# Tuning a minibinder against a LysR-type protein

The starting design, a 93-residue minibinder, lay across an HTH LysR-type domain-containing protein from Bacillaceae. Its first strand paired with a target strand, while its two helices rested against the target's helices and loops. All structures and outcomes described here were computed, and none was measured.

Target: MDMKWIETFLVAAKYENFRKTSELLFLSQPTVTAHIKHLEQELGASFFKRSGRHVYLTEAGRRFVPHAEKLAESYYDGVQTLESFKQGFQRKITVAVAPYILLQLFCQDFLALFYIDILKSKL

Starting binder: DNLVRIDFYPGEDEIRVEINVPEVRHPLIARIPRSEVFTGKAERRLQSAGRRTRTRFIMKQDPSLEEAQYVQRVLRGAIQLSLATLKAIVAAD

Here is the predicted structure of the unmutated complex.
Amino acid sequence: MDMKWIETFLVAAKYENFRKTSELLFLSQPTVTAHIKHLEQELGASFFKRSGRHVYLTEAGRRFVPHAEKLAESYYDGVQTLESFKQGFQRKITVAVAPYILLQLFCQDFLALFYIDILKSKL
Amino acid sequence: DNLVRIDFYPGEDEIRVEINVPEVRHPLIARIPRSEVFTGKAERRLQSAGRRTRTRFIMKQDPSLEEAQYVQRVLRGAIQLSLATLKAIVAAD
Repeated sequence: MDMKWIETFLVAAKYENFRKTSELLFLSQPTVTAHIKHLEQELGASFFKRSGRHVYLTEAGRRFVPHAEKLAESYYDGVQTLESFKQGFQRKITVAVAPYILLQLFCQDFLALFYIDILKSKL
Repeated sequence: DNLVRIDFYPGEDEIRVEINVPEVRHPLIARIPRSEVFTGKAERRLQSAGRRTRTRFIMKQDPSLEEAQYVQRVLRGAIQLSLATLKAIVAAD
């Protein structure tokens, strides 16, 4: 059992669209399909049905959603506890930025390099 | 104010990164070893934390597909800005 399969299941169950799921998770569409297949094989149930060009959550899939949510939440709480464990560092650096700037960063690698030079001058 | 806030907590061996997006209840939190900042491993850690944040956002806040796509793009940009900032912090120390 891999938590990536559970994550893929939850997103796919929400939107019932493997292509959109792959976009949201930064995965290839074959990888999304494989994650769902592995989960279904391990649990012995079919969670999705294809009808024409559409993918639909089955009744088994609907019943599994709340259990998959509890698994993911427990895992995320555990990871977050570990990642937050060393609270009380002596120094904090904060960067606050308008979202529209972040949406444009990958279109212009030059701007990212320019930002790095500005940060060095302020540190 | 509708700003994305990225907090960096430099420690002796690692830097803790916290990314707060206004639409997202649970922040992205990652610990990045200083030794990994100039390697591909730092980006992979931030991306893994980003996947957890996006999935949690989708699961707990029930966003529309458009909202989920917007947050995904914002988190992607925030991860790249964080990586650039991490490099600057390590280089200054």

Each step mutated the running best and was compared with it. Residues belong to the binder unless marked as the target's.

## The third strand and the periphery

Step 1, proline in place of Arg31, was predicted to be strongly deleterious. The arginine had hydrogen-bonded to the backbone of target Leu82 and rested on target Glu83. The variant could not be placed reliably, perhaps because proline loses that bond and disrupts strands.

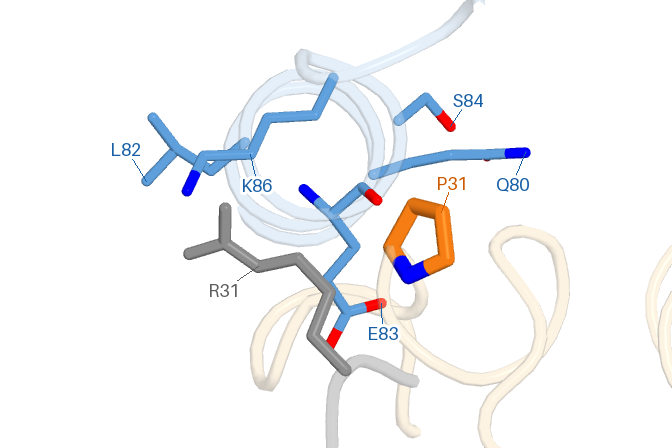
Proline in place of Arg31, overlaid on the earlier pose near target Leu82 and Glu83, with the old side chain gray, the new orange and the target blue. Dashes in these pictures mark polar contacts in a single prediction; a bond that most other predictions lack is treated as absent in the text.

Step 2 put methionine in place of Leu3 and histidine in place of Ala92, and was predicted to be neutral. Met3 added target Ala96 to leucine's contacts with target Val97 and Ala98, while His92 stayed on target Leu123. Neither was kept.

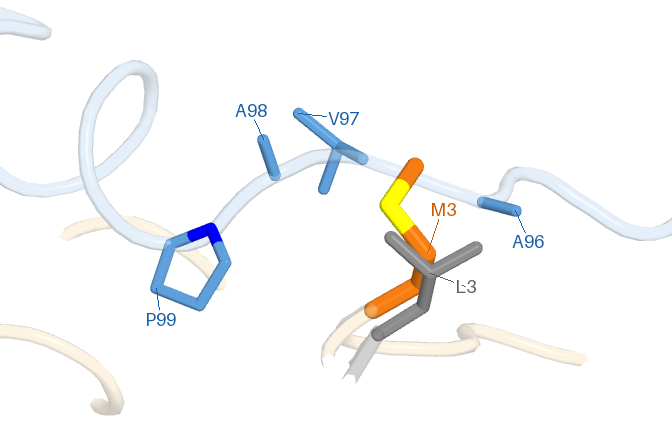
Methionine in place of Leu3, beside target Ala96, Val97 and Ala98.

## The helices and the target's Leu24 region

In step 3, arginine in place of Lys60 and serine in place of Val74 made little difference in silico. Arg60 gained a salt bridge to target Glu73, while Ser74 largely gave up valine's packing on target Leu103. The effects may have cancelled, and both mutations were dropped.

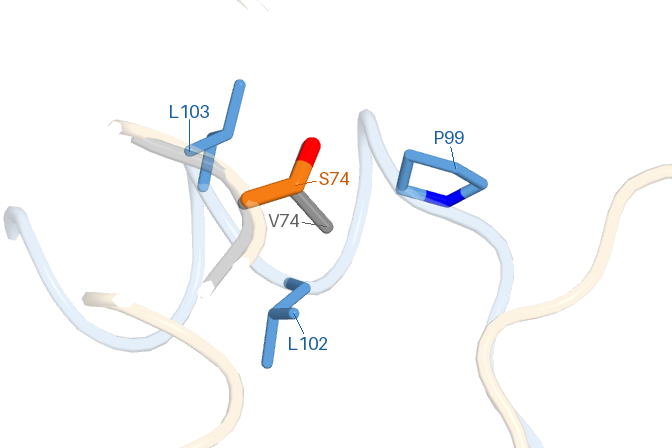
Serine in place of Val74, near target Pro99, Leu102 and Leu103.

Step 4, serine in place of Gln72, outperformed the starting design in silico and became the running best. Glutamine had lain against target Leu24 and Phe26. Serine let go of the ring but hydrogen-bonded to the backbone of target Leu24, suggesting that a short hydroxyl side chain suited this close approach.

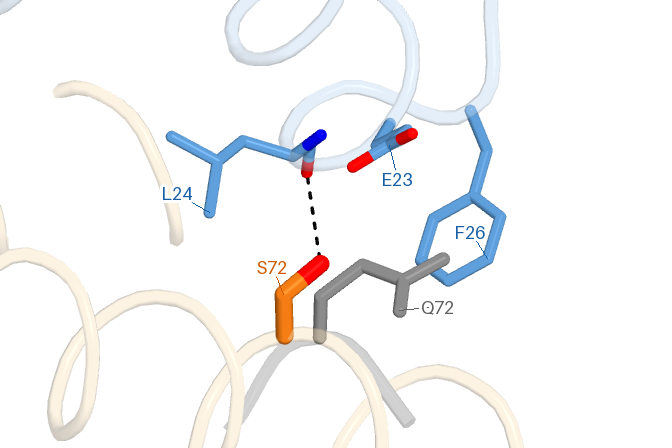
Serine in place of Gln72, with target Glu23, Leu24 and Phe26.

Aspartate in place of Pro27 and glutamate in place of Arg54, in step 5, were predicted to destabilize the complex severely. Loop residue Pro27 had only grazed target Gln80, whereas Arg54 had bonded to the backbone of target Leu24 and lain on target Leu25 and Phe26. No dependable pose emerged. A carboxylate may sit poorly among carbonyls and nonpolar groups, but either mutation could have been responsible.

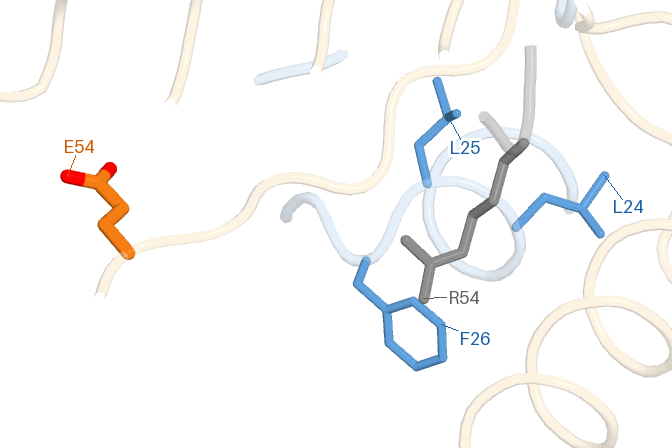
Glutamate in place of Arg54, overlaid on the earlier pose by target Leu24, Leu25 and Phe26.

## The strand pairing and the first helix

Step 6 brought valine in place of Pro10 and valine in place of Thr55, a pair predicted to stabilize the complex. Both were carried forward. Proline, lacking an amide hydrogen, had simply rested on target Arg91; Val10 extended the strand pairing through backbone hydrogen bonds to target Gln90 and Arg91. Val55 retained threonine's contacts with target Glu7 and Tyr76 but lost target Leu10 and Val11.

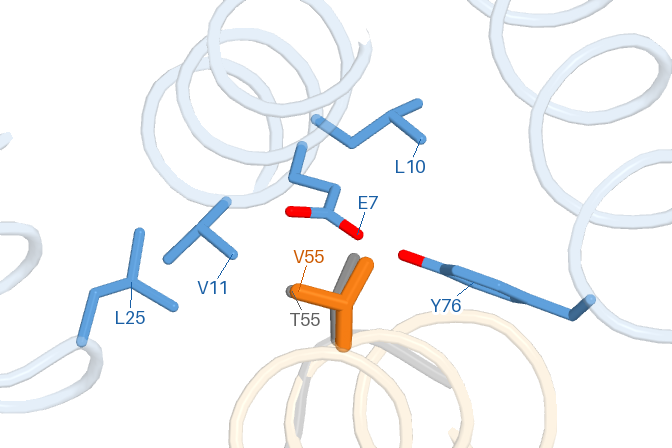
Valine in place of Thr55, among target Glu7, Leu10, Val11 and Tyr76.

Step 7, threonine in place of Val55, underperformed in silico, so valine stayed. This reversal isolated position 55, where threonine regained target Leu10 and Val11 to no avail. The two side chains are similar in shape, so burying a hydroxyl in largely nonpolar surroundings was plausibly the cost.

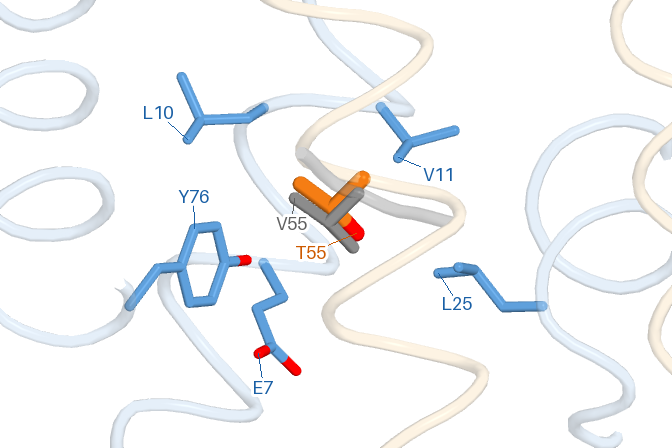
Threonine in place of Val55, among target Glu7, Leu10, Val11 and Tyr76.

Step 8 combined methionine in place of Arg54 with arginine in place of Gln80. Predicted to be beneficial, it gave the new running best. Met54 lost arginine's bond to the backbone of target Leu24 and only brushed that region. On the second helix, Arg80 traded glutamine's contact with target Gln108 for a hydrogen bond to the backbone of target Leu105. Ser72 also gained a bond to the backbone of target Glu23. Neither mutation could be credited alone.

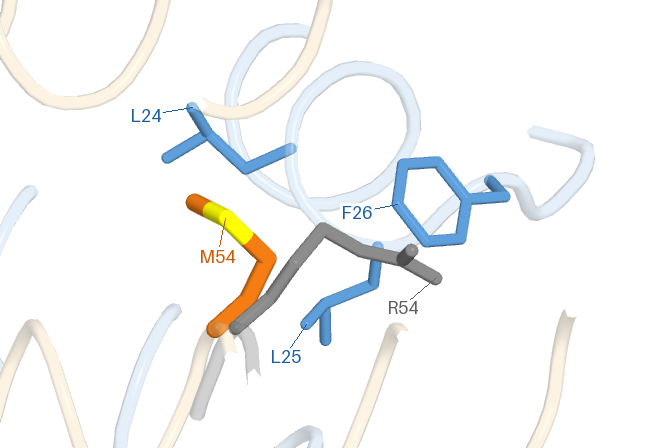
Methionine in place of Arg54, near target Leu24, Leu25 and Phe26.

For step 9, leucine in place of Ile6 and valine in place of Arg16 were predicted to be neutral and were not retained. Leu6 preserved the backbone pairing with target Val95. Val16 removed a positive charge near target Lys86, but also a bond to the backbone of target Glu83 and packing on target Phe89, possibly an even trade.

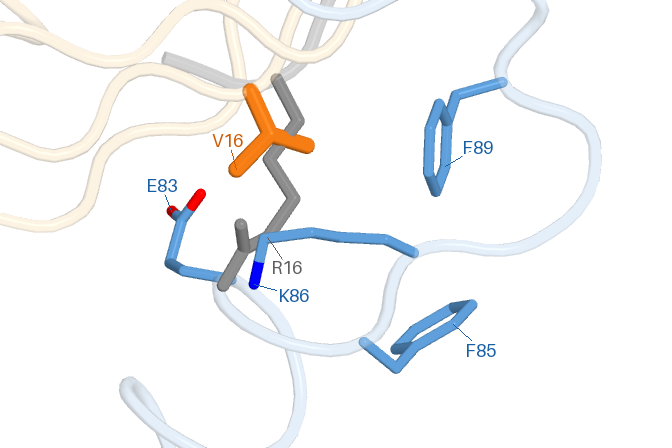
Valine in place of Arg16, near target Glu83, Lys86 and Phe89.

With arginine in place of Met54 and threonine in place of Val55, step 10 underperformed by a wide margin in silico. Arg54 recovered its bond to target Leu24, and Thr55 touched the same residues as valine, but the salt bridges from Arg52 to target Glu83 and Lys60 to target Glu73 disappeared. Step 7 implicated threonine; arginine's share remained uncertain.

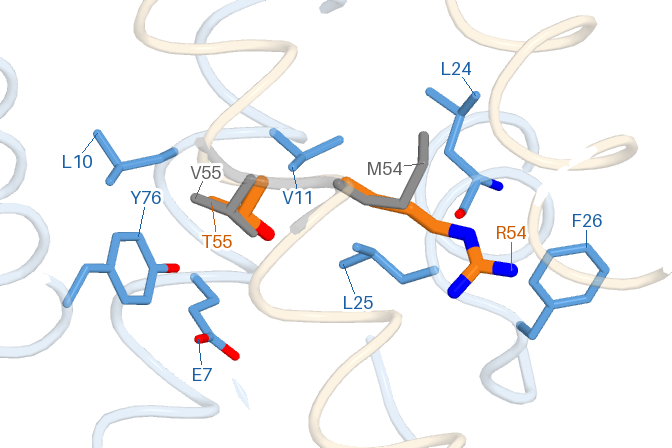
Arginine in place of Met54 and threonine in place of Val55, with target Glu7, Leu24, Phe26 and Tyr76.

Step 11 introduced arginine in place of Tyr9 and aspartate in place of Glu18, and was predicted to be highly deleterious. Tyr9 had nestled against target Lys86, Phe89 and Lys92, while Glu18 scarcely reached target Lys86. The variant had no trustworthy pose. Swapping a ring for a positive charge between lysines was a plausible cause, though it was never tested alone.

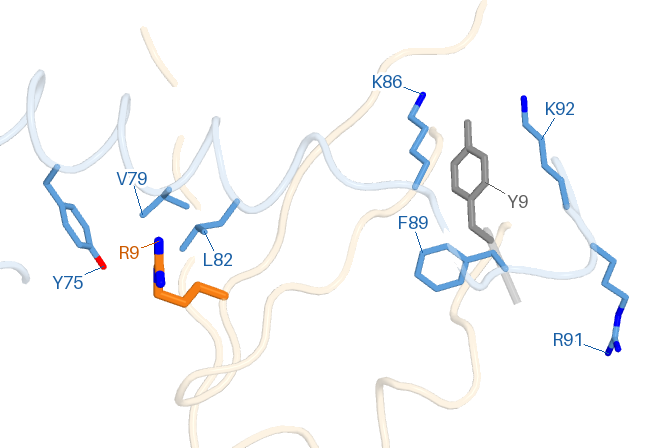
Arginine in place of Tyr9, overlaid on the earlier pose near target Lys86, Phe89 and Lys92.

## Across the helical face and the sheet

Phenylalanine in place of Asn2 and valine in place of Leu65 left step 12 level with the running best in silico, and were set aside. Position 2 remained at the fringe of target Pro99, and the smaller Val65 still reached target Tyr15 and Lys20.

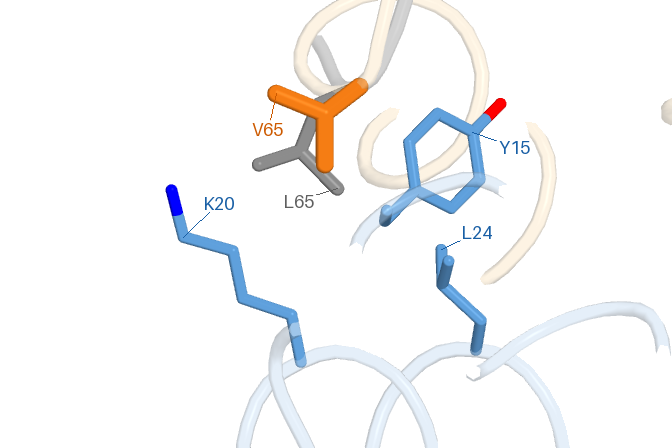
Valine in place of Leu65, beside target Tyr15 and Lys20.

Step 13, leucine in place of Gln47 with histidine in place of Arg52, was predicted to be neutral and was not adopted. Leu47 made fuller contact with target Phe26. His52 stayed on target Tyr76 but exchanged the salt bridge with target Glu83 for a hydrogen bond to target Glu7, suggesting that the bridge was replaceable.

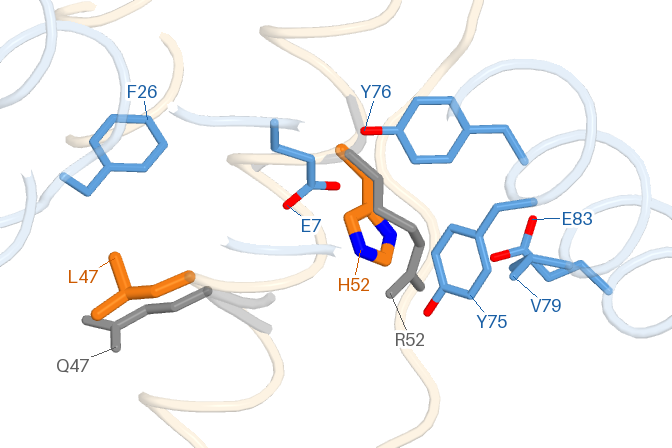
Leucine in place of Gln47 and histidine in place of Arg52, with target Glu7, Phe26, Tyr76 and Glu83.

In step 14, glutamate in place of Asp7 and valine in place of Arg76 had no clear effect on predicted stability, so neither stayed. Glu7 swapped a hydrogen bond to target Thr94 for a salt bridge with target Lys92. Val76 lost the bond to the backbone of target Glu23 but still met target Phe26 and Phe106.

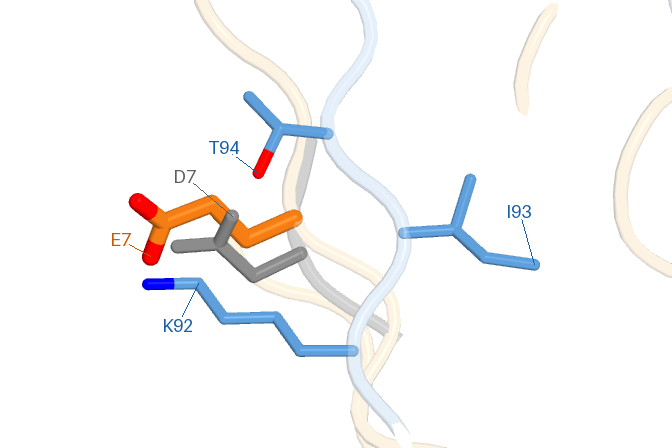
Glutamate in place of Asp7, beside target Lys92 and Thr94.

Step 15, phenylalanine in place of Tyr70, was predicted to be neutral, and tyrosine remained. Either ring rested on target Leu103, so the hydroxyl appeared dispensable.

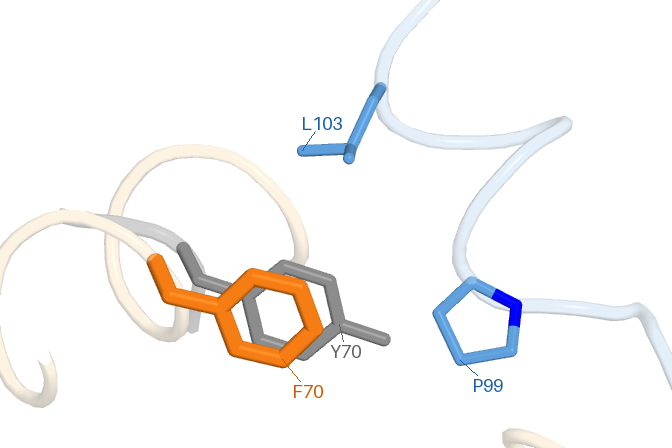
Phenylalanine in place of Tyr70, near target Pro99 and Leu103.

Tyrosine in place of Phe8, in step 16, matched the running best in silico without displacing it. Backbone pairing with target Ile93 persisted, and added contact with target Val95 brought no evident gain.

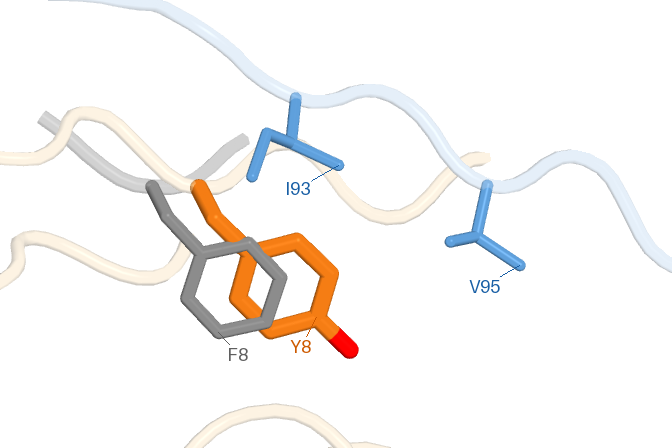
Tyrosine in place of Phe8, beside target Ile93 and Val95.

Step 17 placed tryptophan in place of Glu18 and asparagine in place of Arg76, with a neutral prediction. Trp18 settled on target Ser84, where glutamate had only skimmed target Lys86. Asn76 kept target Phe26 but lost target Phe106 and the bond to target Glu23, again suggesting a tolerant position. Neither was kept.

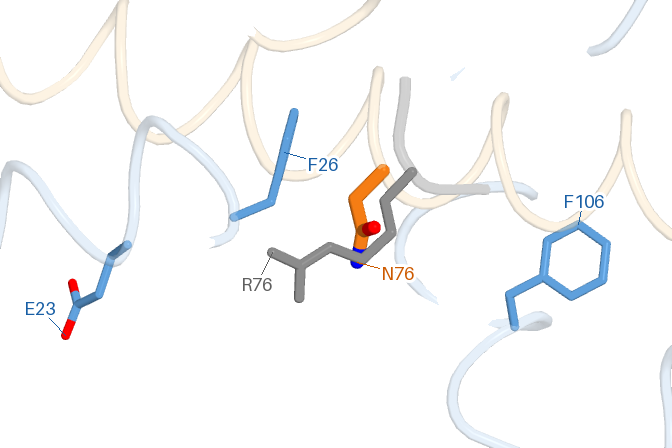
Asparagine in place of Arg76, with target Glu23, Phe26 and Phe106.

## What the target wants from a binder

The overall best came from step 8. Carrying Val10, Met54, Val55, Ser72 and Arg80, it far outperformed the starting design in silico, with a confidently modelled interface.

Final binder: DNLVRIDFYVGEDEIRVEINVPEVRHPLIARIPRSEVFTGKAERRLQSAGRRTMVRFIMKQDPSLEEAQYVSRVLRGAIRLSLATLKAIVAAD

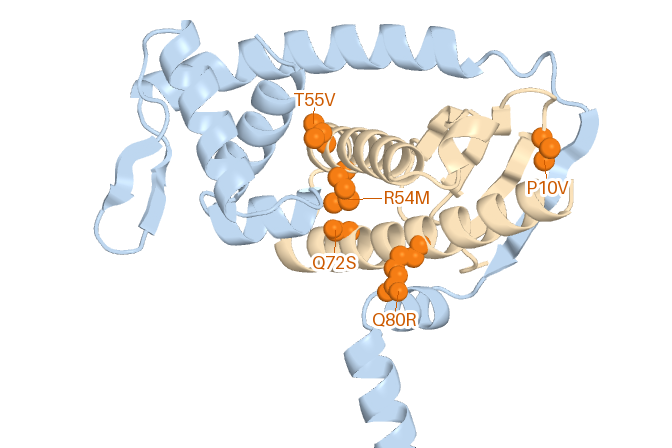
The final complex, target pale blue and binder pale orange, with side chains that differ from the start as orange spheres.

The predictions favor an unbroken strand pairing from Val4, Ile6, Phe8 and Val10 to target residues 90–97, with Tyr9's ring against target Phe89. On the helices, the clearest preferences are a nonpolar valine at 55, facing target Glu7 and Tyr76, and a small hydrogen-bonding serine at 72, against the backbone of target Glu23 and Leu24. Methionine at 54 and arginine at 80 are favored as a pair. Positions 52, 65, 70 and 76 appear more forgiving.

The predictions disfavor proline at 31, threonine at 55 (especially alongside Arg54), and the combinations Asp27 with Glu54 and Arg9 with Asp18. Extra contacts alone did not reliably improve predicted binding; matching each side chain to its surroundings seemed to matter more.